# Minibinder substitutions against a sponge RMI1 OB-fold protein

The target is the RecQ-mediated genome instability protein 1 C-terminal OB-fold domain-containing protein of Amphimedon queenslandica.

Target sequence: MLISINELKSLLRTHKAPPTVYVKATILRLNGSLSPDRGVWYLQVTIADGTGEMPAVLGNAPLEILIGINARGFYSVPRTQGEEGLRKCKEILSRLHCVMELTITNEPTITRLLDV

Starting minibinder, 93 residues: MSLKEMVEKYLEEVKENPSEDLEDILWDRNRDLFKAVEEAEGELKELLEEAFEAGMRFDFNLLMNDNPEFTEKFKEEFIEALERALEKLKEEE

Here is the predicted structure of the unmutated complex.
Amino acid sequence: MLISINELKSLLRTHKAPPTVYVKATILRLNGSLSPDRGVWYLQVTIADGTGEMPAVLGNAPLEILIGINARGFYSVPRTQGEEGLRKCKEILSRLHCVMELTITNEPTITRLLDV
Amino acid sequence: MSLKEMVEKYLEEVKENPSEDLEDILWDRNRDLFKAVEEAEGELKELLEEAFEAGMRFDFNLLMNDNPEFTEKFKEEFIEALERALEKLKEEE
Repeated sequence: MLISINELKSLLRTHKAPPTVYVKATILRLNGSLSPDRGVWYLQVTIADGTGEMPAVLGNAPLEILIGINARGFYSVPRTQGEEGLRKCKEILSRLHCVMELTITNEPTITRLLDV
Repeated sequence: MSLKEMVEKYLEEVKENPSEDLEDILWDRNRDLFKAVEEAEGELKELLEEAFEAGMRFDFNLLMNDNPEFTEKFKEEFIEALERALEKLKEEE
């Protein structure tokens, strides 16, 4: 179900959001630093479209794709590969505008970035 | 060098240096810390893993430079996690 952020926020307030939704959005800001959380990548963001903004977590699966390295193995690759993976991730996130698959849990989590 | 001695040295390095001077140290030491997590068991493994993850958060804040206001917070969290792991290592000796 592809919806606006404003519609999603309304569904969340009324506890009517389905388990998975889709929004077309940008990443407006990072709300923390990229970090591992229980052995997987985790990054808090604010996403926005023309109707509003909301907090979300950028999840492990899309981050592994963007960085090219899983969280547990990061320091096991050559340092130049690790630094380049982080640089490319930051660059892509800064210009990102795409459909995002959100899994609705306690923290809405971006589980896929489509057409990236 | 024993794991306890490595963690003691790492804790000193983090406490005694400004954050901008730590990047090379963080890379090498976080690699060593991860290896220690893989070899550890029980509560020590959990404490070392917490320290590794805090070290990684601190390192990535420095590398990505997105939120410099969080630098000292992440550094303090890393120091505290290393101290907890070191206390456990002292108990096991």

The site has two parts. The target's strands and loops from L30 to W41 present L34, P36, the charged pair D37 and R38, and exposed backbone. Alongside, a mostly helical stretch offers F74, Y75 and L86 among the charged R72, R79, E83 and K90. Binder helix 2 meets the helical stretch, helix 3 spans both parts, and helix 4 reaches the target loop at G32 and S33.

None of these binders has been made or assayed; all structures and binding effects are predictions. Each step modifies the working design, the best so far, which at first is the starting sequence.

## 1. M56L + D66F

Binder M56, in helix 3, nestles among target P36, W41, F74 and Y75. Binder loop residue D66 touches target L30 and forms a salt bridge with K90. The short version: likely worse binding.

The variant cannot be placed reliably on the target, so there are no contacts to show which substitution is responsible.

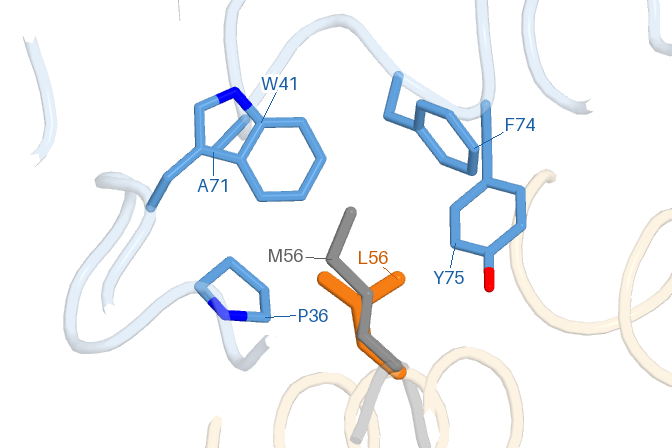
Binder M56L beside target P36, W41, F74 and Y75, with the old side chain gray, the new one orange and target residues blue. Dashes in these pictures mark polar contacts in a single prediction; the description keeps to bonds found in a majority of the models.

## 2. E53Q + F60W

In binder helix 3, E53 touches target P36 and hydrogen-bonds to the backbone of R38 and G39. Binder F60 lies against target L34, W41, F74 and L86. With this pair, modelled binding drops.

The binder shifts, its Q53 finds no lasting partner, and its W60 keeps only target L34 and L86. The larger ring may fit poorly, though the lost hydrogen bonds could matter as much.

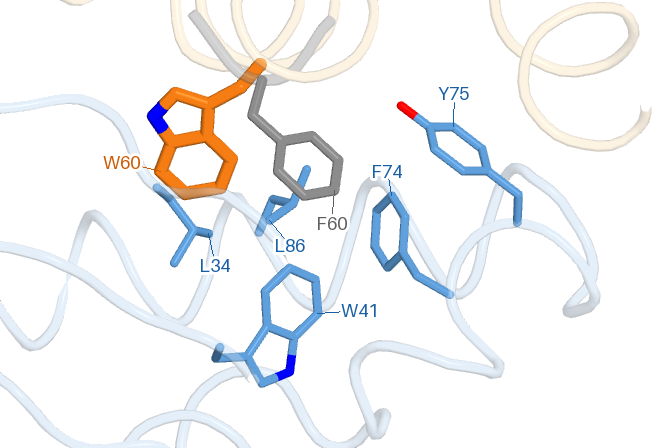
Binder F60W with target L34, W41, F74, Y75 and L86.

## 3. E23K + E49L

Binder E23, in helix 2, sits near the like-charged target E83, and binder E49, in helix 3, pairs with target R72. If both were replaced, binding would probably be unaffected.

Binder K23 makes a backbone hydrogen bond with target R79, while binder L49 has no stable contact. Either the original charge interactions matter little, or relieving a repulsion offsets losing a salt bridge.

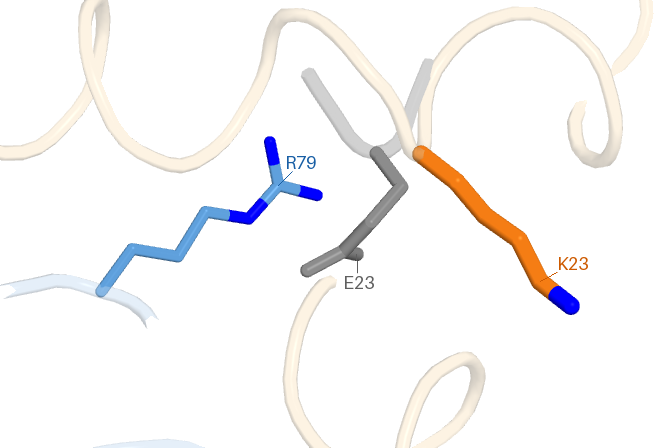
Binder E23K near target R79.

## 4. M64L

Binder M64, in helix 3, rests on target L34 and K90, with a backbone hydrogen bond to the latter. The M64L variant shows essentially unchanged predicted binding.

Leucine keeps that bond and leans on target L86 instead, apparently trading one hydrophobic contact for a comparable one.

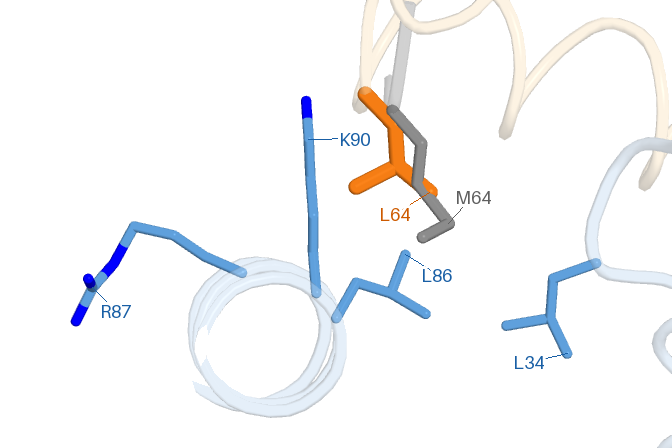
Binder M64L among target L34, L86, R87 and K90.

## 5. F34Y

Binder F34, in helix 2, lies against target R72. In short, F34Y likely leaves binding as it is.

Tyrosine makes the same contact, and its hydroxyl seems to add nothing useful.

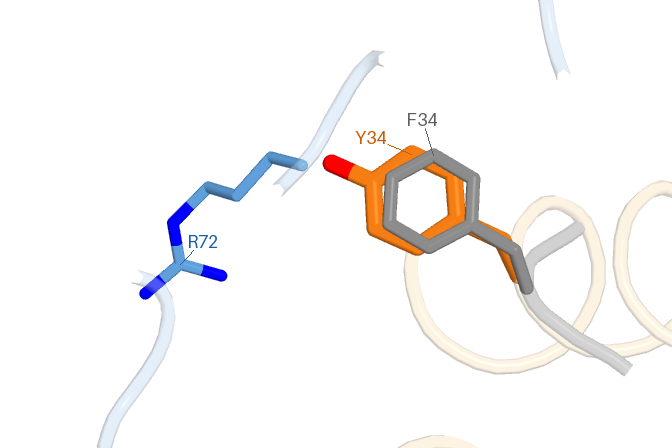
Binder F34Y beside target R72.

## 6. E23K + D24N

Binder E23 is close to target E83, and its helix 2 neighbor D24 forms a salt bridge with target R79. With both substituted, binding holds steady in the model.

Binder K23 again has a backbone hydrogen bond with target R79, which binder N24 only grazes. The salt bridge looks dispensable, at least alongside E23K.

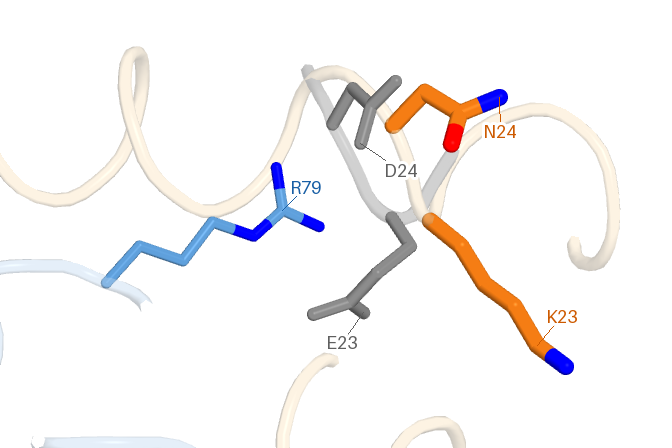
Binder E23K + D24N with target R79.

## 7. R57I + D66S

Binder R57, in helix 3, rests on target S35, and binder D66 meets target L30 and K90. If these substitutions were made, binding would probably stay about the same.

Binder I57 makes a backbone hydrogen bond with target S33. Binder S66 still touches target L30 but cannot form the salt bridge, which suggests that losing this bridge does not by itself explain step 1. The starting sequence remains the working design.

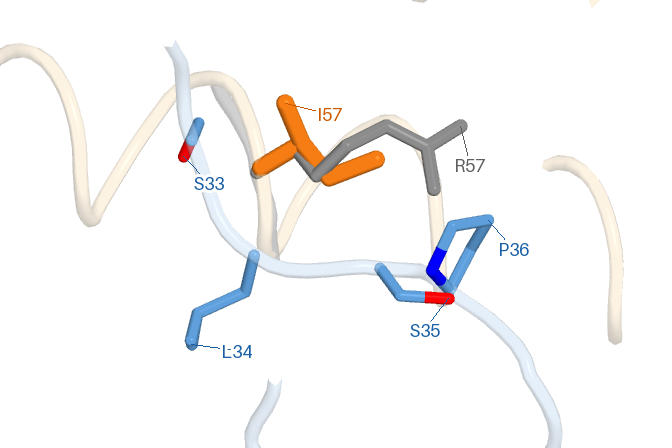
Binder R57I alongside target S33, L34, S35 and P36.

## 8. E46D + M56S

Binder E46, in helix 3, has no persistent contact, whereas binder M56 touches target P36, W41, F74 and Y75. This variant shows improved predicted binding and becomes the working design.

Binder D46 stays unengaged, S56 touches only target P36, and binder F60 now reaches target Y75. A small residue at binder position 56 may let the aromatic rings settle together, which leucine in step 1 might not allow. Neither substitution is tested alone, so the credit cannot be assigned.

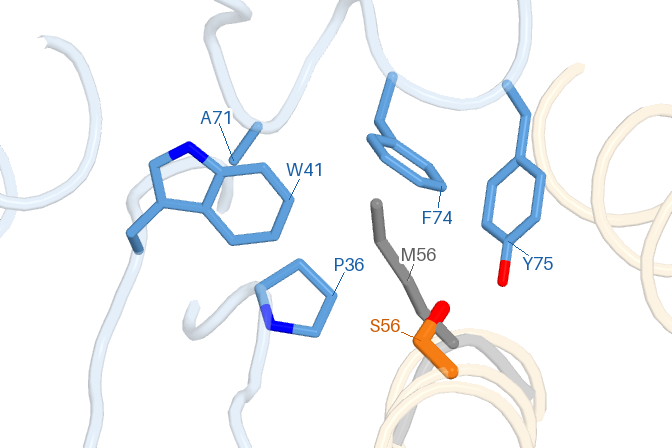
Binder M56S with target P36, W41, F74 and Y75.

## 9. D59V + F60Y

Binder D59, in helix 3, hydrogen-bonds to target Y75, and binder F60 sits among target L34, W41, F74, Y75 and L86. The short version: likely much worse binding.

Binder V59 cannot make that bond and hardly reaches target Y75, while binder Y60 exchanges target Y75 for P36. Loosening the hold on this tyrosine is a plausible cause, as is putting a hydroxyl into a hydrophobic patch.

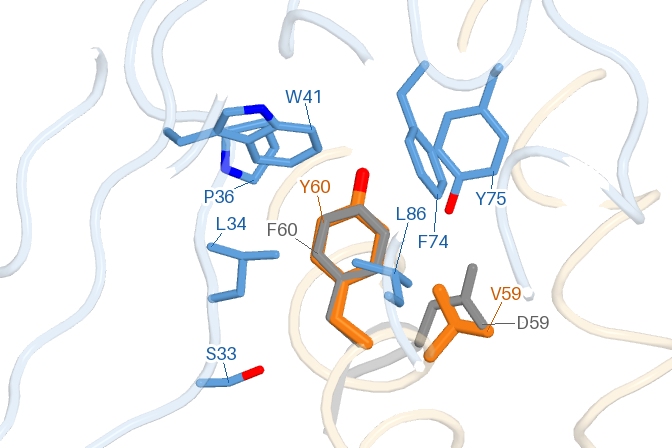
Binder D59V + F60Y with target L34, P36, W41, F74, Y75 and L86.

## 10. R31I + F74K

Binder R31, in helix 2, lies along target Y75. The binder's own F74, in helix 4, covers target S33. With this pair, predicted binding falls sharply.

Both new side chains keep those partners, but binder R57 and N61 lose their backbone hydrogen bonds with target S33. A new salt bridge from binder R57 to target D37 evidently does not compensate. The binder's phenylalanine may help seat the target loop, although R31I could also be costly.

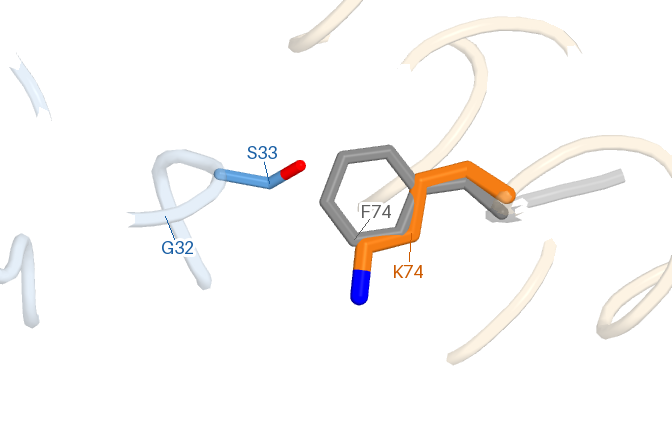
Binder F74K next to target G32 and S33.

## 11. R31L + M64Y

Binder R31 contacts target Y75, and binder M64 now touches target L34, L86 and K90. If both substitutions were made, binding would probably be severely compromised.

The new residues keep the same partners, so the contacts do not explain the loss. Steps 10 and 11 both remove binder R31, which hints at its importance without isolating it.

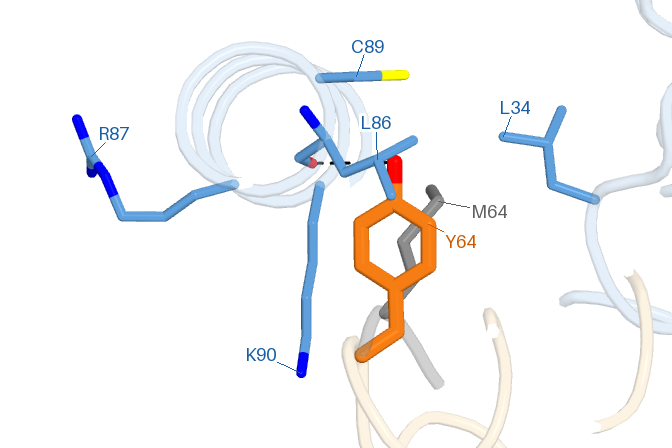
Binder M64Y among target L34, L86 and K90.

## 12. F70W

Binder F70, in helix 4, touches target N31. The F70W variant shows better computed binding and joins E46D + M56S in the working design.

Tryptophan spans target N31 and G32. Glycine leaves the loop backbone exposed, and the broader ring probably covers that surface more fully.

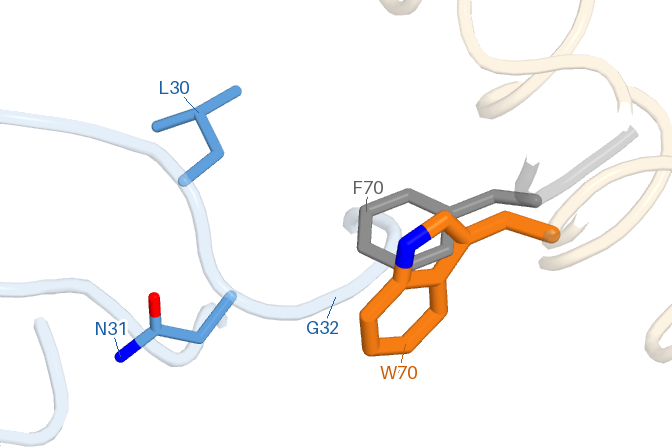
Binder F70W beside target L30, N31 and G32.

## 13. E53L + M64L

Binder E53 touches target P36, lies near the like-charged D37 and hydrogen-bonds to the R38 backbone. Binder M64 meets target L34, L86 and K90. In short, binding is likely far worse.

Binder L53 touches only target D37, and binder L64 keeps its packing but loses the backbone hydrogen bond with target K90. M64L alone is neutral in step 4, on an earlier design, so the cost may come from E53L or from loosening both parts of helix 3 together.

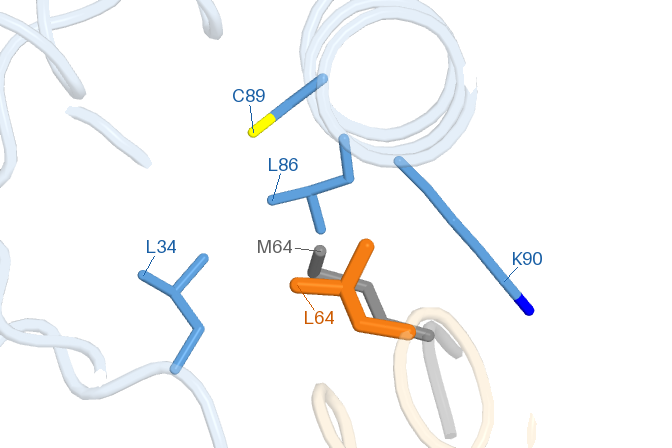
Binder M64L with target L34, L86, C89 and K90.

## 14. R57Y

Binder R57 rests on target S35 and has a backbone hydrogen bond with S33. With tyrosine here, modelled binding drops steeply.

Binder Y57 keeps both contacts and also presses on target S33, but binder E53 loses its hold on target P36 and the R38 backbone. The rigid ring may lever the preceding helical turn away, so a local gain in contact can cost more elsewhere.

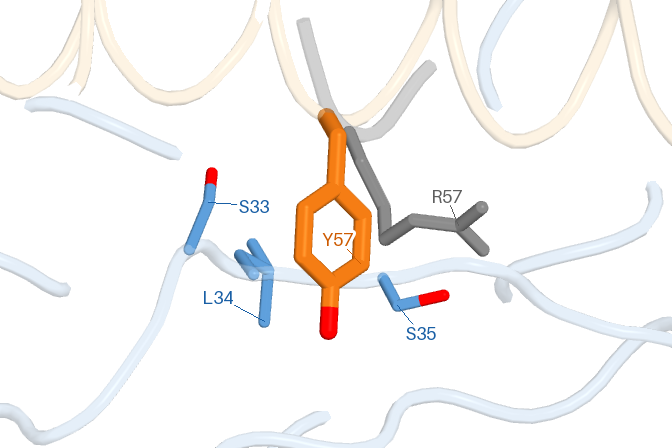
Binder R57Y alongside target S33, L34 and S35.

## 15. W27Q + R57Y

Binder W27, in helix 2, lies across target F74, Y75 and R79, while binder R57 meets target S33 and S35. If this pair were introduced, binding would probably be much weaker.

Binder Q27 leaves the aromatic rings and touches target R79 and E83. Binder Y57 adds a hydrogen bond to target S35, but binder E53 again loses its grip. Removing the tryptophan plausibly hurts, yet R57Y alone already gives a large predicted loss.

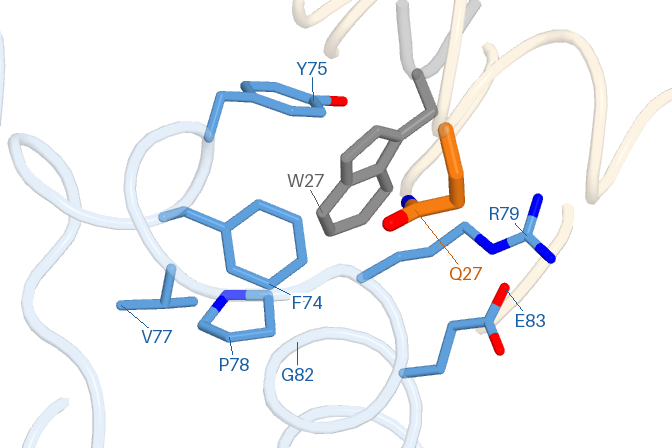
Binder W27Q with target F74, Y75, R79 and E83.

## 16. E53V + R57K

Binder E53 engages target P36 and the R38 backbone, close to D37, and binder R57 contacts target S33 and S35. The variant shows about the same predicted binding and is not carried forward.

Binder K57 preserves the arginine's contacts, binder V53 touches target D37, and binder F60 gains target P36. The glutamate's hydrogen bond therefore seems expendable here, perhaps because a charge repulsion goes with it. Leucine in step 13 makes the same contact as valine, so that contact does not explain their different outcomes.

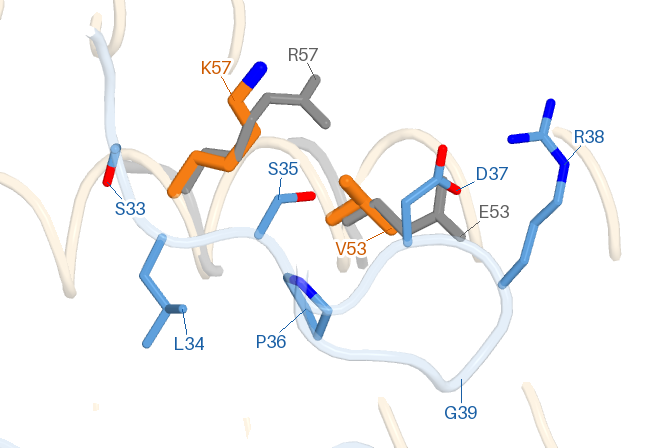
Binder E53V + R57K along target S33 through G39.

## 17. E50D + R57A

Binder E50, in helix 3, has no lasting contact, and binder R57 meets target S33 and S35. The short version: likely better binding. Both substitutions enter the working design.

Binder A57 keeps the backbone hydrogen bond with target S33, while binder E49, D50 and E53 all form salt bridges with target R38. Removing a long, positive side chain may help this acidic patch capture the target's arginine. The shorter aspartate may also suit the geometry, and the two effects are not separated.

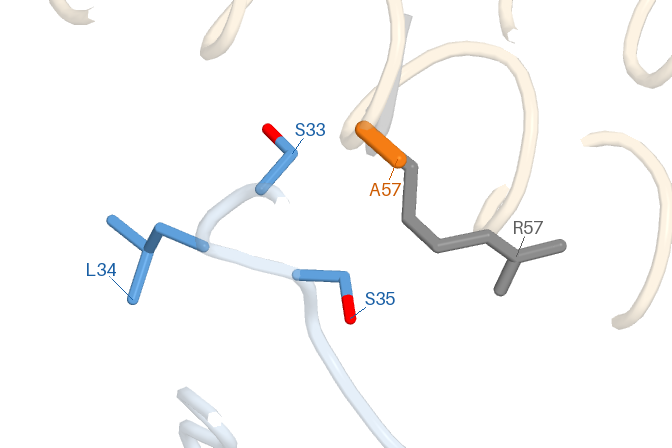
Binder R57A beside target S33, L34 and S35.

## 18. E53D

Binder E53 now lies against target P36 and D37, and holds target R38 through both a salt bridge and a hydrogen bond to its backbone. With aspartate here, binding drops in the model, and the substitution is not kept.

Binder D53 retains both bonds to target R38 and stays near the negative D37, but loses the packing. Glutamate's extra methylene probably supplies useful surface contact that charge alone cannot replace.

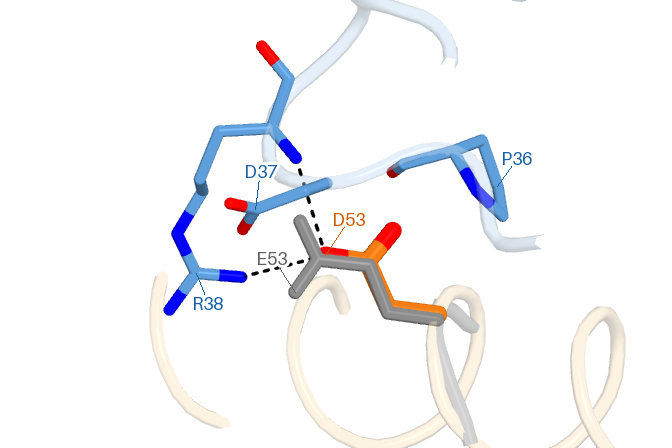
Binder E53D with target P36, D37 and R38.

## The resulting design

The best design overall comes from step 17 and carries E46D + E50D + M56S + R57A + F70W. Its interface is modelled with confidence, and its predicted binding is far better than that of the starting design.

Final sequence: MSLKEMVEKYLEEVKENPSEDLEDILWDRNRDLFKAVEEAEGELKDLLEDAFEAGSAFDFNLLMNDNPEWTEKFKEEFIEALERALEKLKEEE

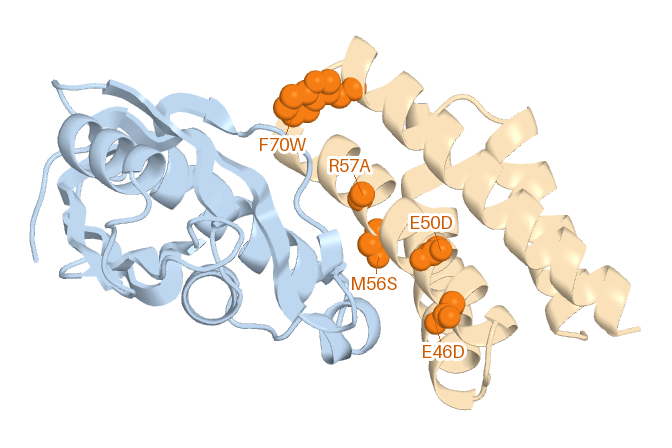
The whole final complex, with the target pale blue, the binder pale orange and side chains that differ from the start as orange spheres.

## What this target wants from a binder

The predictions favor an aromatic center. Binder F60 sits in the patch formed by target L34, W41, F74, Y75 and L86, while binder W27, N30, R31 and D59 surround target Y75 with packing and hydrogen bonds. Every variant that replaces binder W27, R31, D59 or F60 fares worse, though always with a second substitution present.

Along binder helix 3, the predictions favor small side chains at 56 and 57, each introduced as half of a pair, and acidic residues at 49, 50 and 53 facing target R38. Glutamate is preferred to aspartate at binder position 53. Methionine suits binder position 64, with leucine tolerated in the starting design. Over the target's N31 to S33 loop, they favor broad rings: tryptophan at binder position 70, the only gain traced to a single substitution, and the original phenylalanine at binder position 74.

The clearest thing to avoid is tyrosine at binder position 57. Larger rings at binder position 60, aromatics at 64 or 66, and lysine at 74 are also suspect, on paired evidence only. The charge changes tried at binder positions 23 and 24, like the added hydroxyl at 34, bring no predicted gain.